# Varying a helical minibinder against an HPt domain

The starting design was a 76-residue minibinder whose three helices were modelled against an HPt domain-containing protein from Eubacteriales. Every structure and outcome here is a computed prediction, untested by experiment.

Target sequence: MTLQELYYEIGGDYEQAMRVLRMEKLVDKHIRKMRTNLVVEELIDAGDRIEPSKIFETAHAMKGVCANLGLVGLAGMASELAEEFRPGNRRRLSDEEVKTRIAKIDEAYKRTSDRIRRYEEG

Starting design: SVNRRALDFFVDILEDLLEYAIKNRDPSLKPAVTSILRRVADYRRGATGGDPEESRRRMSEYVDEAGEELREEGSQ

A model of the two together, with the target as the first chain:
């Protein structure tokens, strides 16, 4: 499986990743690191207890990391959650809606991580 | 500490891009990456003595600005 095929399978934007990282070698190096990125695990934990400032910090961090790697779906979901909890913004989602959004992020991340693992293996 | 991990991940990318820009003598990428790295260094110096809430706010701003600048340079 090629790197471009990986990006197609995960719904990523390969051209955005190449614009940021300039070389396929660097896209390869950094996408592999996403398989074990602890920021997503911290977001899930913050969501279980609905800790607003921690949700903001982790979602915003996740948005930045994902955007730079062309993981635009994950970046978008994280961005929406970050804006919900950004200091100064009025909260509009219920706790259950927040947990549902975090569960969708978790599911999407796990699918992405599994595809990266297969890419690394083959 | 999540902000530190995210910043470390971003710095890893920036250091690779700096090496790329030097080796390829890229006239726009090298100054852009260097500028971002200087701002990260300034942030880290301020964070060691700063208010935790202000530090979180400044971290968010740096990540947003740096990421956007990097994506913009790639479009040129």
């Amino acid at each position: 499986m090629t790197l471009q095929e990986l990006y197609y399978e995960i719904g990523g934007d390969y051209e955005q990743a190449m614009r940021v990282l300039r070389m396929e070698k660097l896209v390869d190096k950094h996408i592999r690191k996403m398989r074990t990125n602890l920021v997503v695990e911290e977001l899930i934990d913050a969501g279980d207890r609905i800790e607003p400032s921690k949700i903001f910090e982790t979602a915003h961090a996740m948005k930045g990391v994902c955007a730079n790697l062309g993981l635009v779906g994950l970046a978008g979901m994280a961005s929406e959650l970050a804006e919900e909890f950004r200091p100064g913004n009025r909260r509009r989602l219920s706790d259950e809606e927040v947990k549902t959004r975090i569960a969708k992020i978790d599911e999407a991340y796990k699918r992405t991580s599994d595809r990266i693992r297969r890419y690394e293996e083959g | 500490s999540v902000n530190r991990r995210a910043l470390d991940f971003f710095v890893d990318i920036l250091e690779d891009l700096l090496e790329y820009a030097i080796k390829n003598r890229d006239p726009s990428l090298k100054p852009a990456v260097t500028s971002i790295l200087r701002r990260v260094a300034d942030y880290r110096r301020g964070a060691t003595g700063g208010d935790p809430e202000e530090s979180r706010r400044r971290m968010s701003e740096y990540v947003d600005e740096a990421g956007e600048e990097l994506r913009e340079e790639g479009s040129q």

Target residues are labelled as such throughout; all others belong to the binder. Helix 1 supplied much of the interface. Its V2, A6, F9, I13, L17 and Y20 lay against the target, while R5, D12 and D16 formed salt bridges with target E42, K33 and K29, respectively. D26 in the following loop and L29 in helix 2 met target R22, and helix 3 ran past target E57, H60 and V20.

## Trial 1: N3F, L17F, L29Y

Together, N3F, L17F and L29Y ranked far better than the start and became the running best. Neither F3 nor Y29 held a steady target contact, and F17 kept target R22 but lost target L21. Elsewhere, R71 gained a backbone hydrogen bond with target R19, and K30 came against target R22 despite their like charges. These contacts do not readily explain so large a gain.

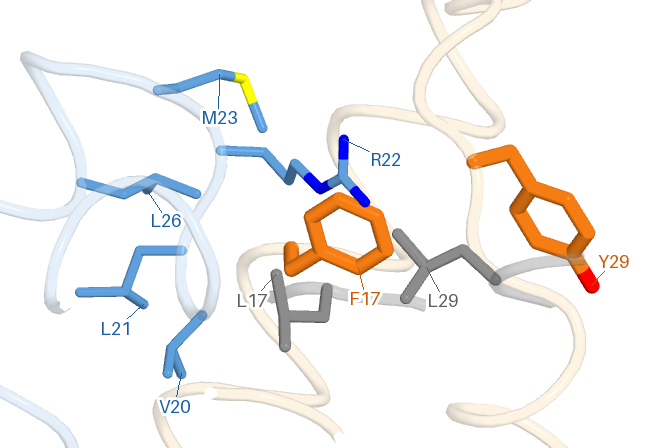
L17F and L29Y near target L21 and R22, with old side chains gray, new ones orange and target residues blue. Here and below, any dashes link polar atoms that lie close in one sampled model; a bond that most other predictions lack is treated as absent in the text.

## Trial 2: A6V, E73D, Q76Y

The variant with A6V, E73D and Q76Y ranked far worse than the running best and could not be placed reliably on the target. A6 had sat against target A61, where a branched valine may not fit. In the tail, E73 had rested on target R19, while Q76 only grazed target R22.

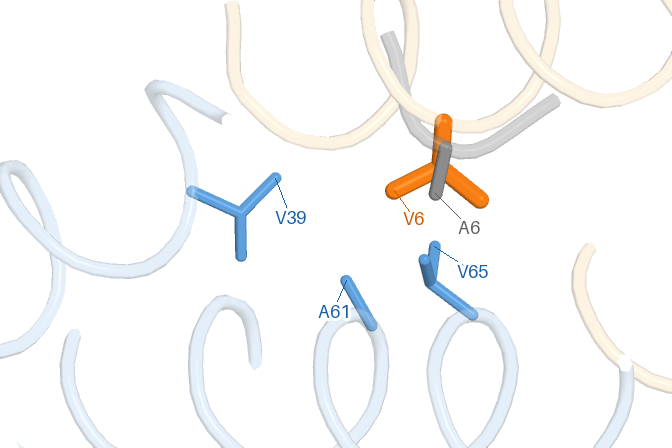
A6V beside target V39, A61 and V65.

## Trial 3: Y29L, E72R

Pairing Y29L with E72R underperformed heavily in silico, leaving the binder's placement uncertain. Y29 had lacked a steady partner and E72 had only brushed target R19, so the old contacts explain little.

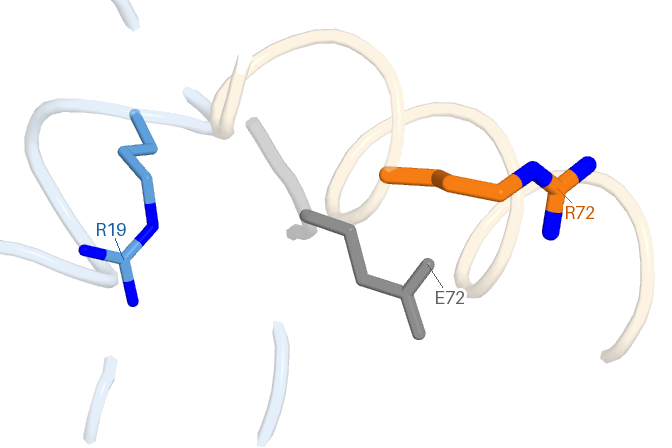
E72R near target R19.

## Trial 4: D16K, R71T, S75W

With D16K, R71T and S75W, the design ranked far worse and had no dependable binding geometry. D16 had paired with target K29 and hydrogen-bonded to target H30, so lysine there plausibly brought repulsion. Threonine probably could not match R71's reach across target Q16, R19, V20, A67 and N68. S75 had made no lasting contact.

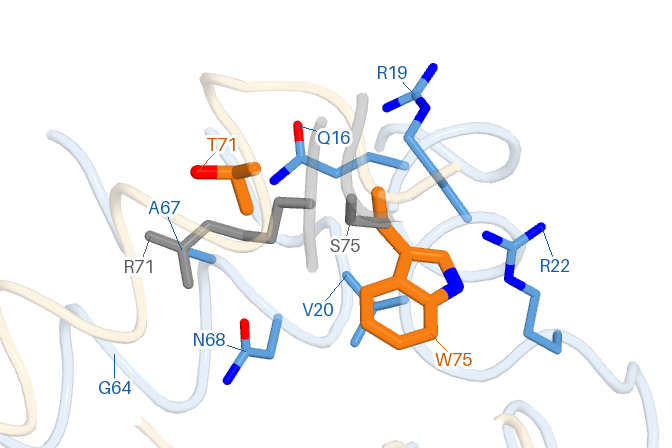
R71T and S75W with target Q16, R19, V20, R22 and N68.

## Trial 5: F9Y, F17W, E72Y

F9Y, F17W and E72Y ranked far worse as a set. F9 had nestled against target M34, V65 and L69, whereas Y9 merely skimmed target H30, T36 and N37. W17 retained target R22, and Y72 found no steady partner. A hydroxyl may be costly to bury in that hydrophobic patch, although F9Y was not tested alone.

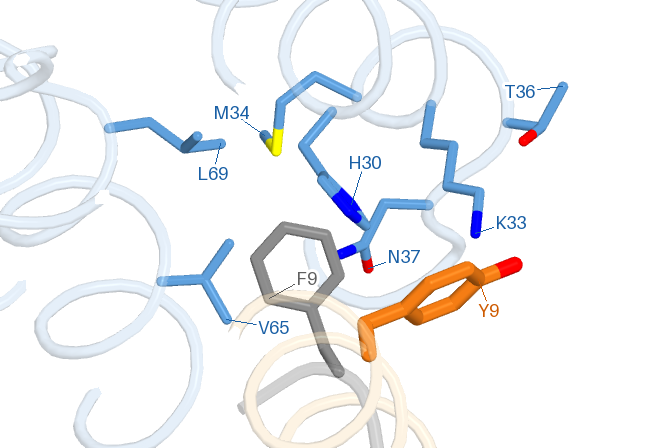
F9Y among target H30, M34, N37, V65 and L69.

## Trial 6: V2N, K30D, L70D

Combining V2N, K30D and L70D gave a design that ranked far worse, with no trustworthy pose. V2 had lain against target E42 and T58, K30 had hydrogen-bonded to the backbone of target R19, and L70 had lightly touched target R19 and V20. Losing that bond or the two nonpolar side chains may have mattered.

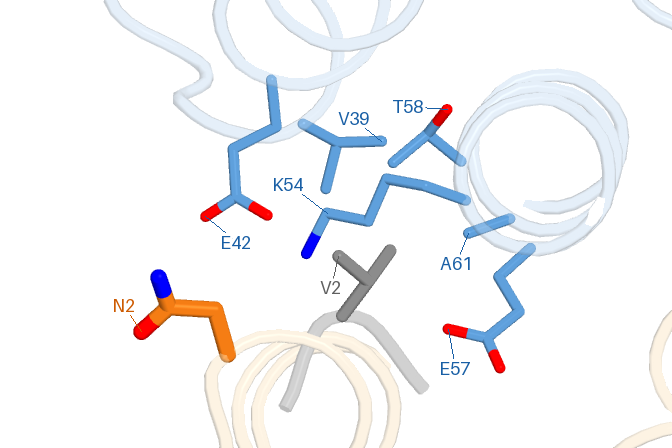
V2N, laid onto the earlier design's pose, near target V39, E42 and T58.

## Trial 7: V2L, R71E, E72S

The changes V2L, R71E and E72S underperformed by a wide margin in silico, and the docking was unresolved. Leucine added bulk where V2 had met target E42 and T58, while E72 had been peripheral. Glutamate probably could not reproduce R71's packing and its hydrogen bond to target N68.

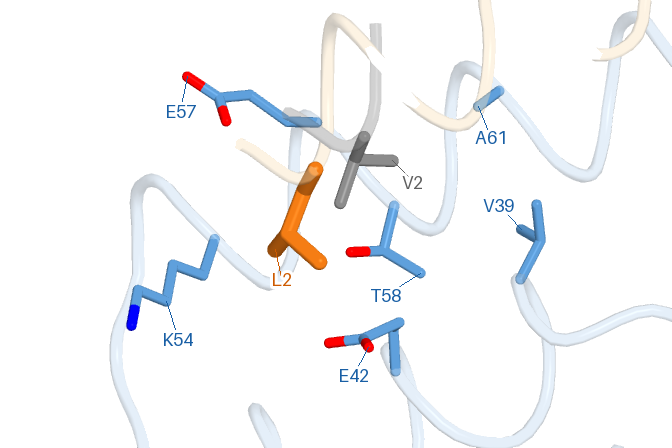
V2L beside target E42, E57 and T58.

## Trial 8: D12E, D64S, E73R

Introducing D12E, D64S and E73R made the design rank far worse, with no credible placement. D12 had only grazed target H30 and K33. Serine may have lost D64's hydrogen bond to target H60, and R73 would put positive charge where E73 had met target R19.

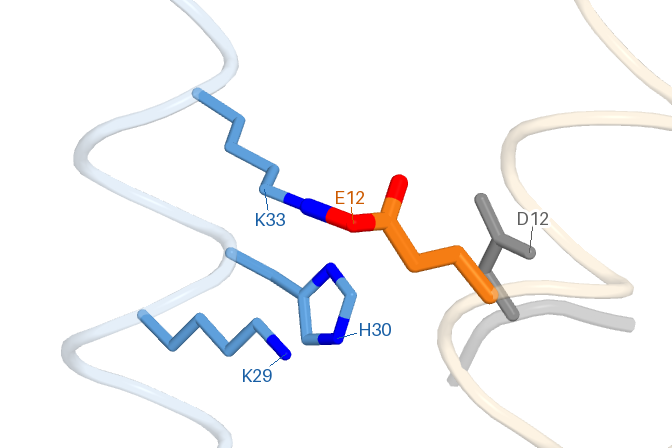
D12E near target K29, H30 and K33.

## Trial 9: R4E, F17L

R4E with F17L outperformed the running best in silico, and both were carried forward. The restored L17 touched target L21 as well as target R22, and F9 regained target K33. Position 4 had no steady contact before or after. Leucine may fit this spot more easily than a ring, but the charge reversal could also have contributed.

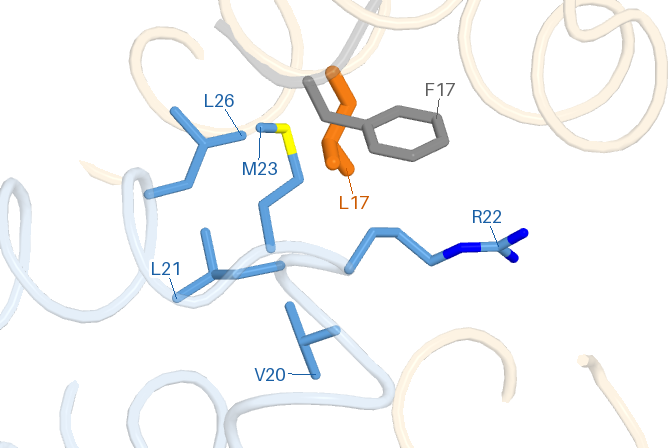
F17L beside target V20, L21 and R22.

## Trial 10: Y29L, E72R

Applied to this new background, Y29L and E72R ranked better and joined the running best. L29 leaned on target R22, as Y29 by then did, and R72 remained at the fringe of target R19. Y20 gained contact with target R22, while E53 approached the like-charged target E57. The same pair had ranked far worse in trial 3, so its effect depended on position 4, position 17 or both.

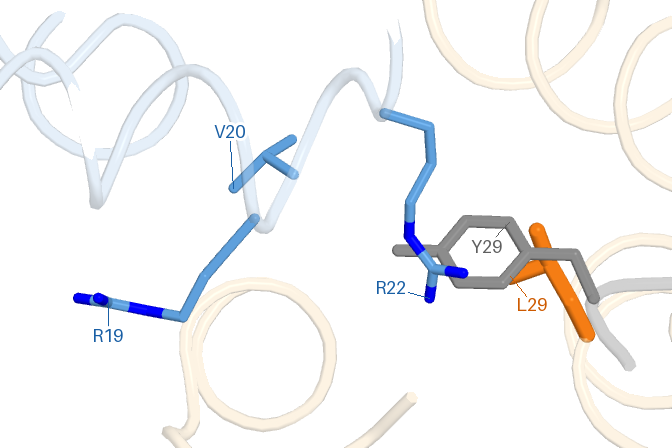
Y29L near target R19, V20 and R22.

## Trial 11: I13Q, E15V

I13Q and E15V left the ranking about the same and were not kept. Q13 lay against target L21 and H30 just as isoleucine had, suggesting that this site accepts some polarity. Neither residue at position 15 engaged the target steadily.

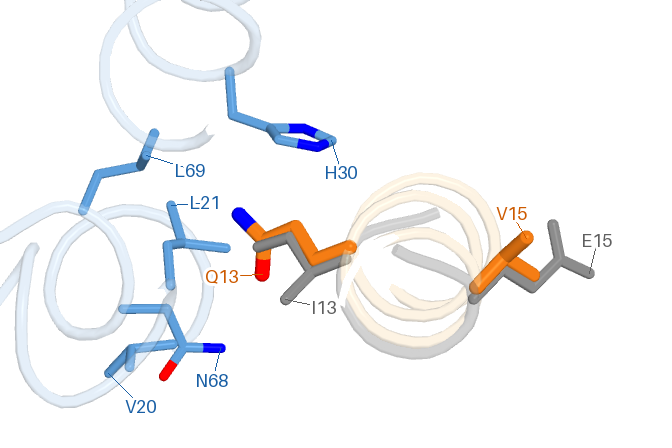
I13Q and E15V with target L21 and H30.

## Trial 12: R5K, F9M

The R5K and F9M variant ranked roughly level with the running best, which stayed in place. K5 preserved both the salt bridge to target E42 and the packing against target L38. M9 kept target V65 but lost target K33, so a flexible hydrophobic chain apparently could stand in for the ring.

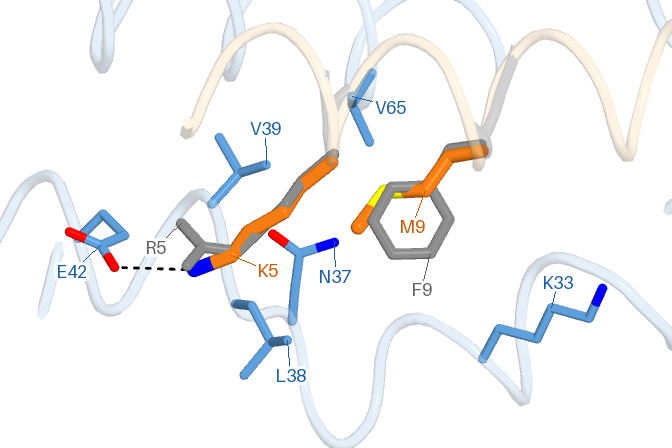
R5K and F9M among target K33, L38, E42 and V65.

## Trial 13: D16V, L29E, E53D

D16V, L29E and E53D together ranked far worse. V16 still touched target L26 but lost the polar links to target K29 and H30. E29 and E73 formed salt bridges with target R22 while D26 lost its own, and D53 no longer sat close to target E57. The new charge pairs may have been poor compensation for those lost.

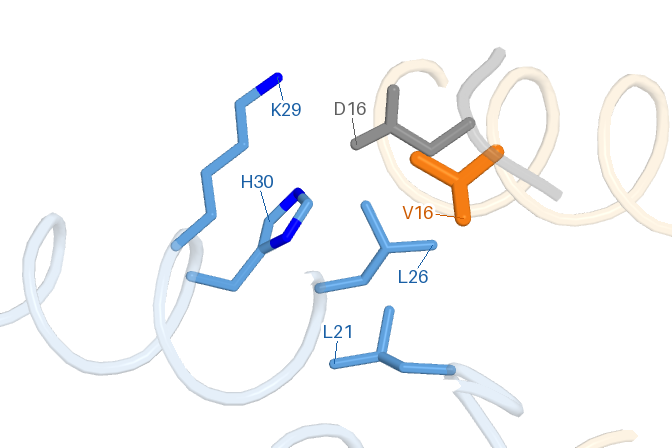
D16V beside target L26, K29 and H30.

## Trial 14: R5H, D12E

With R5H and D12E, the ranking was essentially unchanged, and neither was adopted. H5 kept target L38 but lost the salt bridge to target E42, which therefore seemed dispensable. E12 preserved the bridge to target K33, hinting that trial 8's drop came from its other changes, though the background differed.

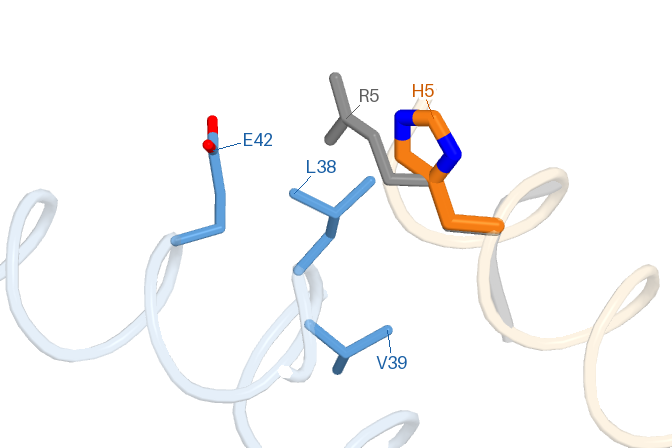
R5H near target L38, V39 and E42.

## Trial 15: D16Y, Y20D, R56H

The combination of D16Y, Y20D and R56H underperformed severely in silico and yielded no reliable complex. It removed the charges that had paired D16 with target K29 and R56 with target E57, along with the Y20 ring that had covered target R22 and M23. Any of these losses could have contributed.

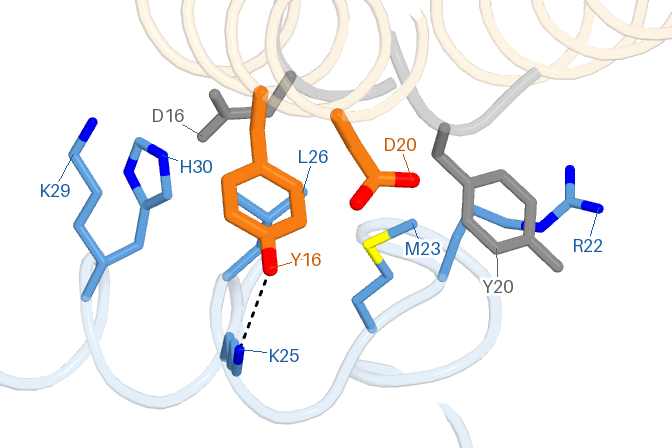
D16Y and Y20D with target R22, M23, K29 and H30.

## Trial 16: L17R, E73W

L17R plus E73W ranked worse. R17 hydrogen-bonded to the backbone of target V20, but gave up target L21 and placed positive charge beside target R22. W73 lost the packing and salt bridge that E73 had made with target R19. Both changes plausibly suited this basic patch less well.

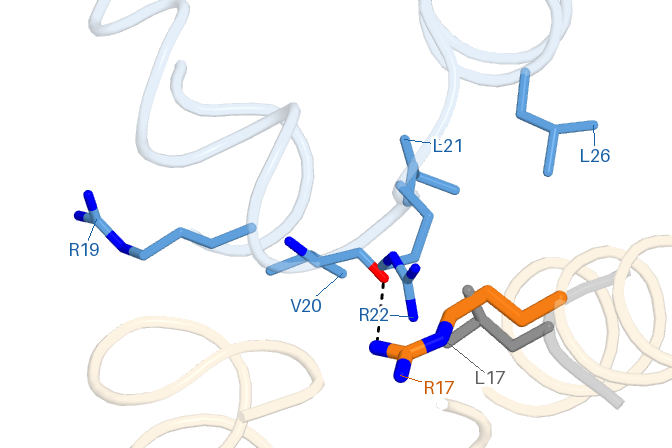
L17R beside target V20, L21 and R22.

## Trial 17: Y20D, G67R

The design carrying Y20D and G67R ranked far worse. D20 kept target M23 and gained a salt bridge to target K25, but lost target R22, as did D26. R67, like the glycine, scarcely reached target N68, while nearby L70 lost target V20 and R71 its bond to target R19. Either change may have unsettled this end of the interface.

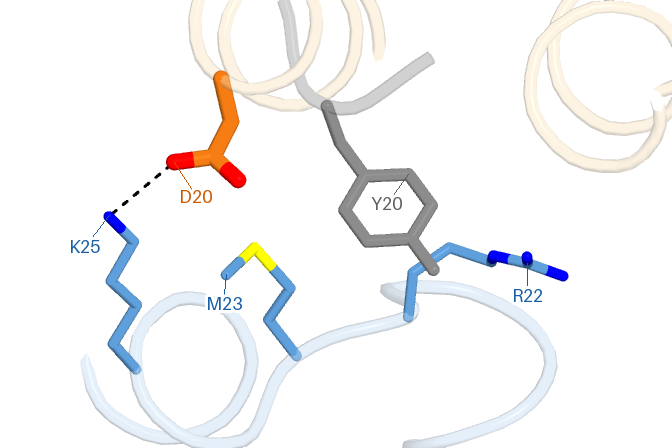
Y20D near target R22, M23 and K25.

## The resulting design

The overall best came from trial 10: SVFERALDFFVDILEDLLEYAIKNRDPSLKPAVTSILRRVADYRRGATGGDPEESRRRMSEYVDEAGEELRREGSQ

It ranked far better than the start, with a confidently predicted interface. Because positions 17 and 29 returned to leucine, it differed only by N3F, R4E and E72R. None of these made a firm target contact, so their combined benefit may have been indirect.

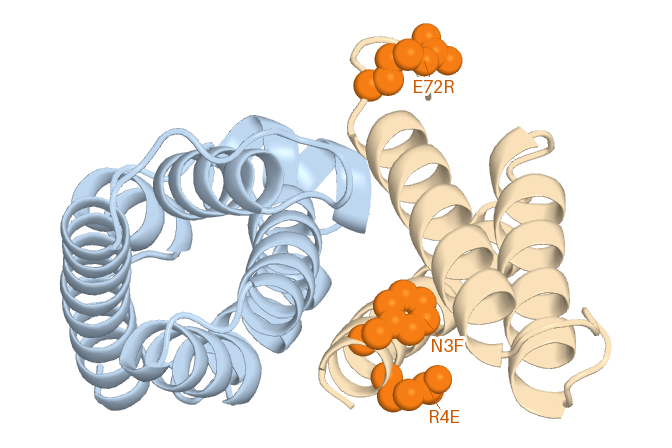
The whole final complex, with the target pale blue, the binder pale orange and the side chains of N3F, R4E and E72R as orange spheres.

## What this target wants from a binder

The predictions favored a largely nonpolar face on helix 1: small A6 against target A61, phenylalanine or methionine at position 9 against target V65, and L17 and Y20 over target residues 21 to 23. They also favored acidic partners for the target's basic residues, with D16 at target K29, aspartate or glutamate at position 12 for target K33, D26 at target R22 and E73 at target R19. On helix 3, the best design kept hydrogen bonds from D64 to target H60 and from the long R71 to target N68. Position 5 tolerated lysine or histidine, and position 13 glutamine.

The predictions argued against replacing D16 or R71, and against tyrosine at position 9, aspartate at 20, or arginine at 17 or 73. Each warning rests on changes made in groups, and an added salt bridge was no guarantee of a better rank.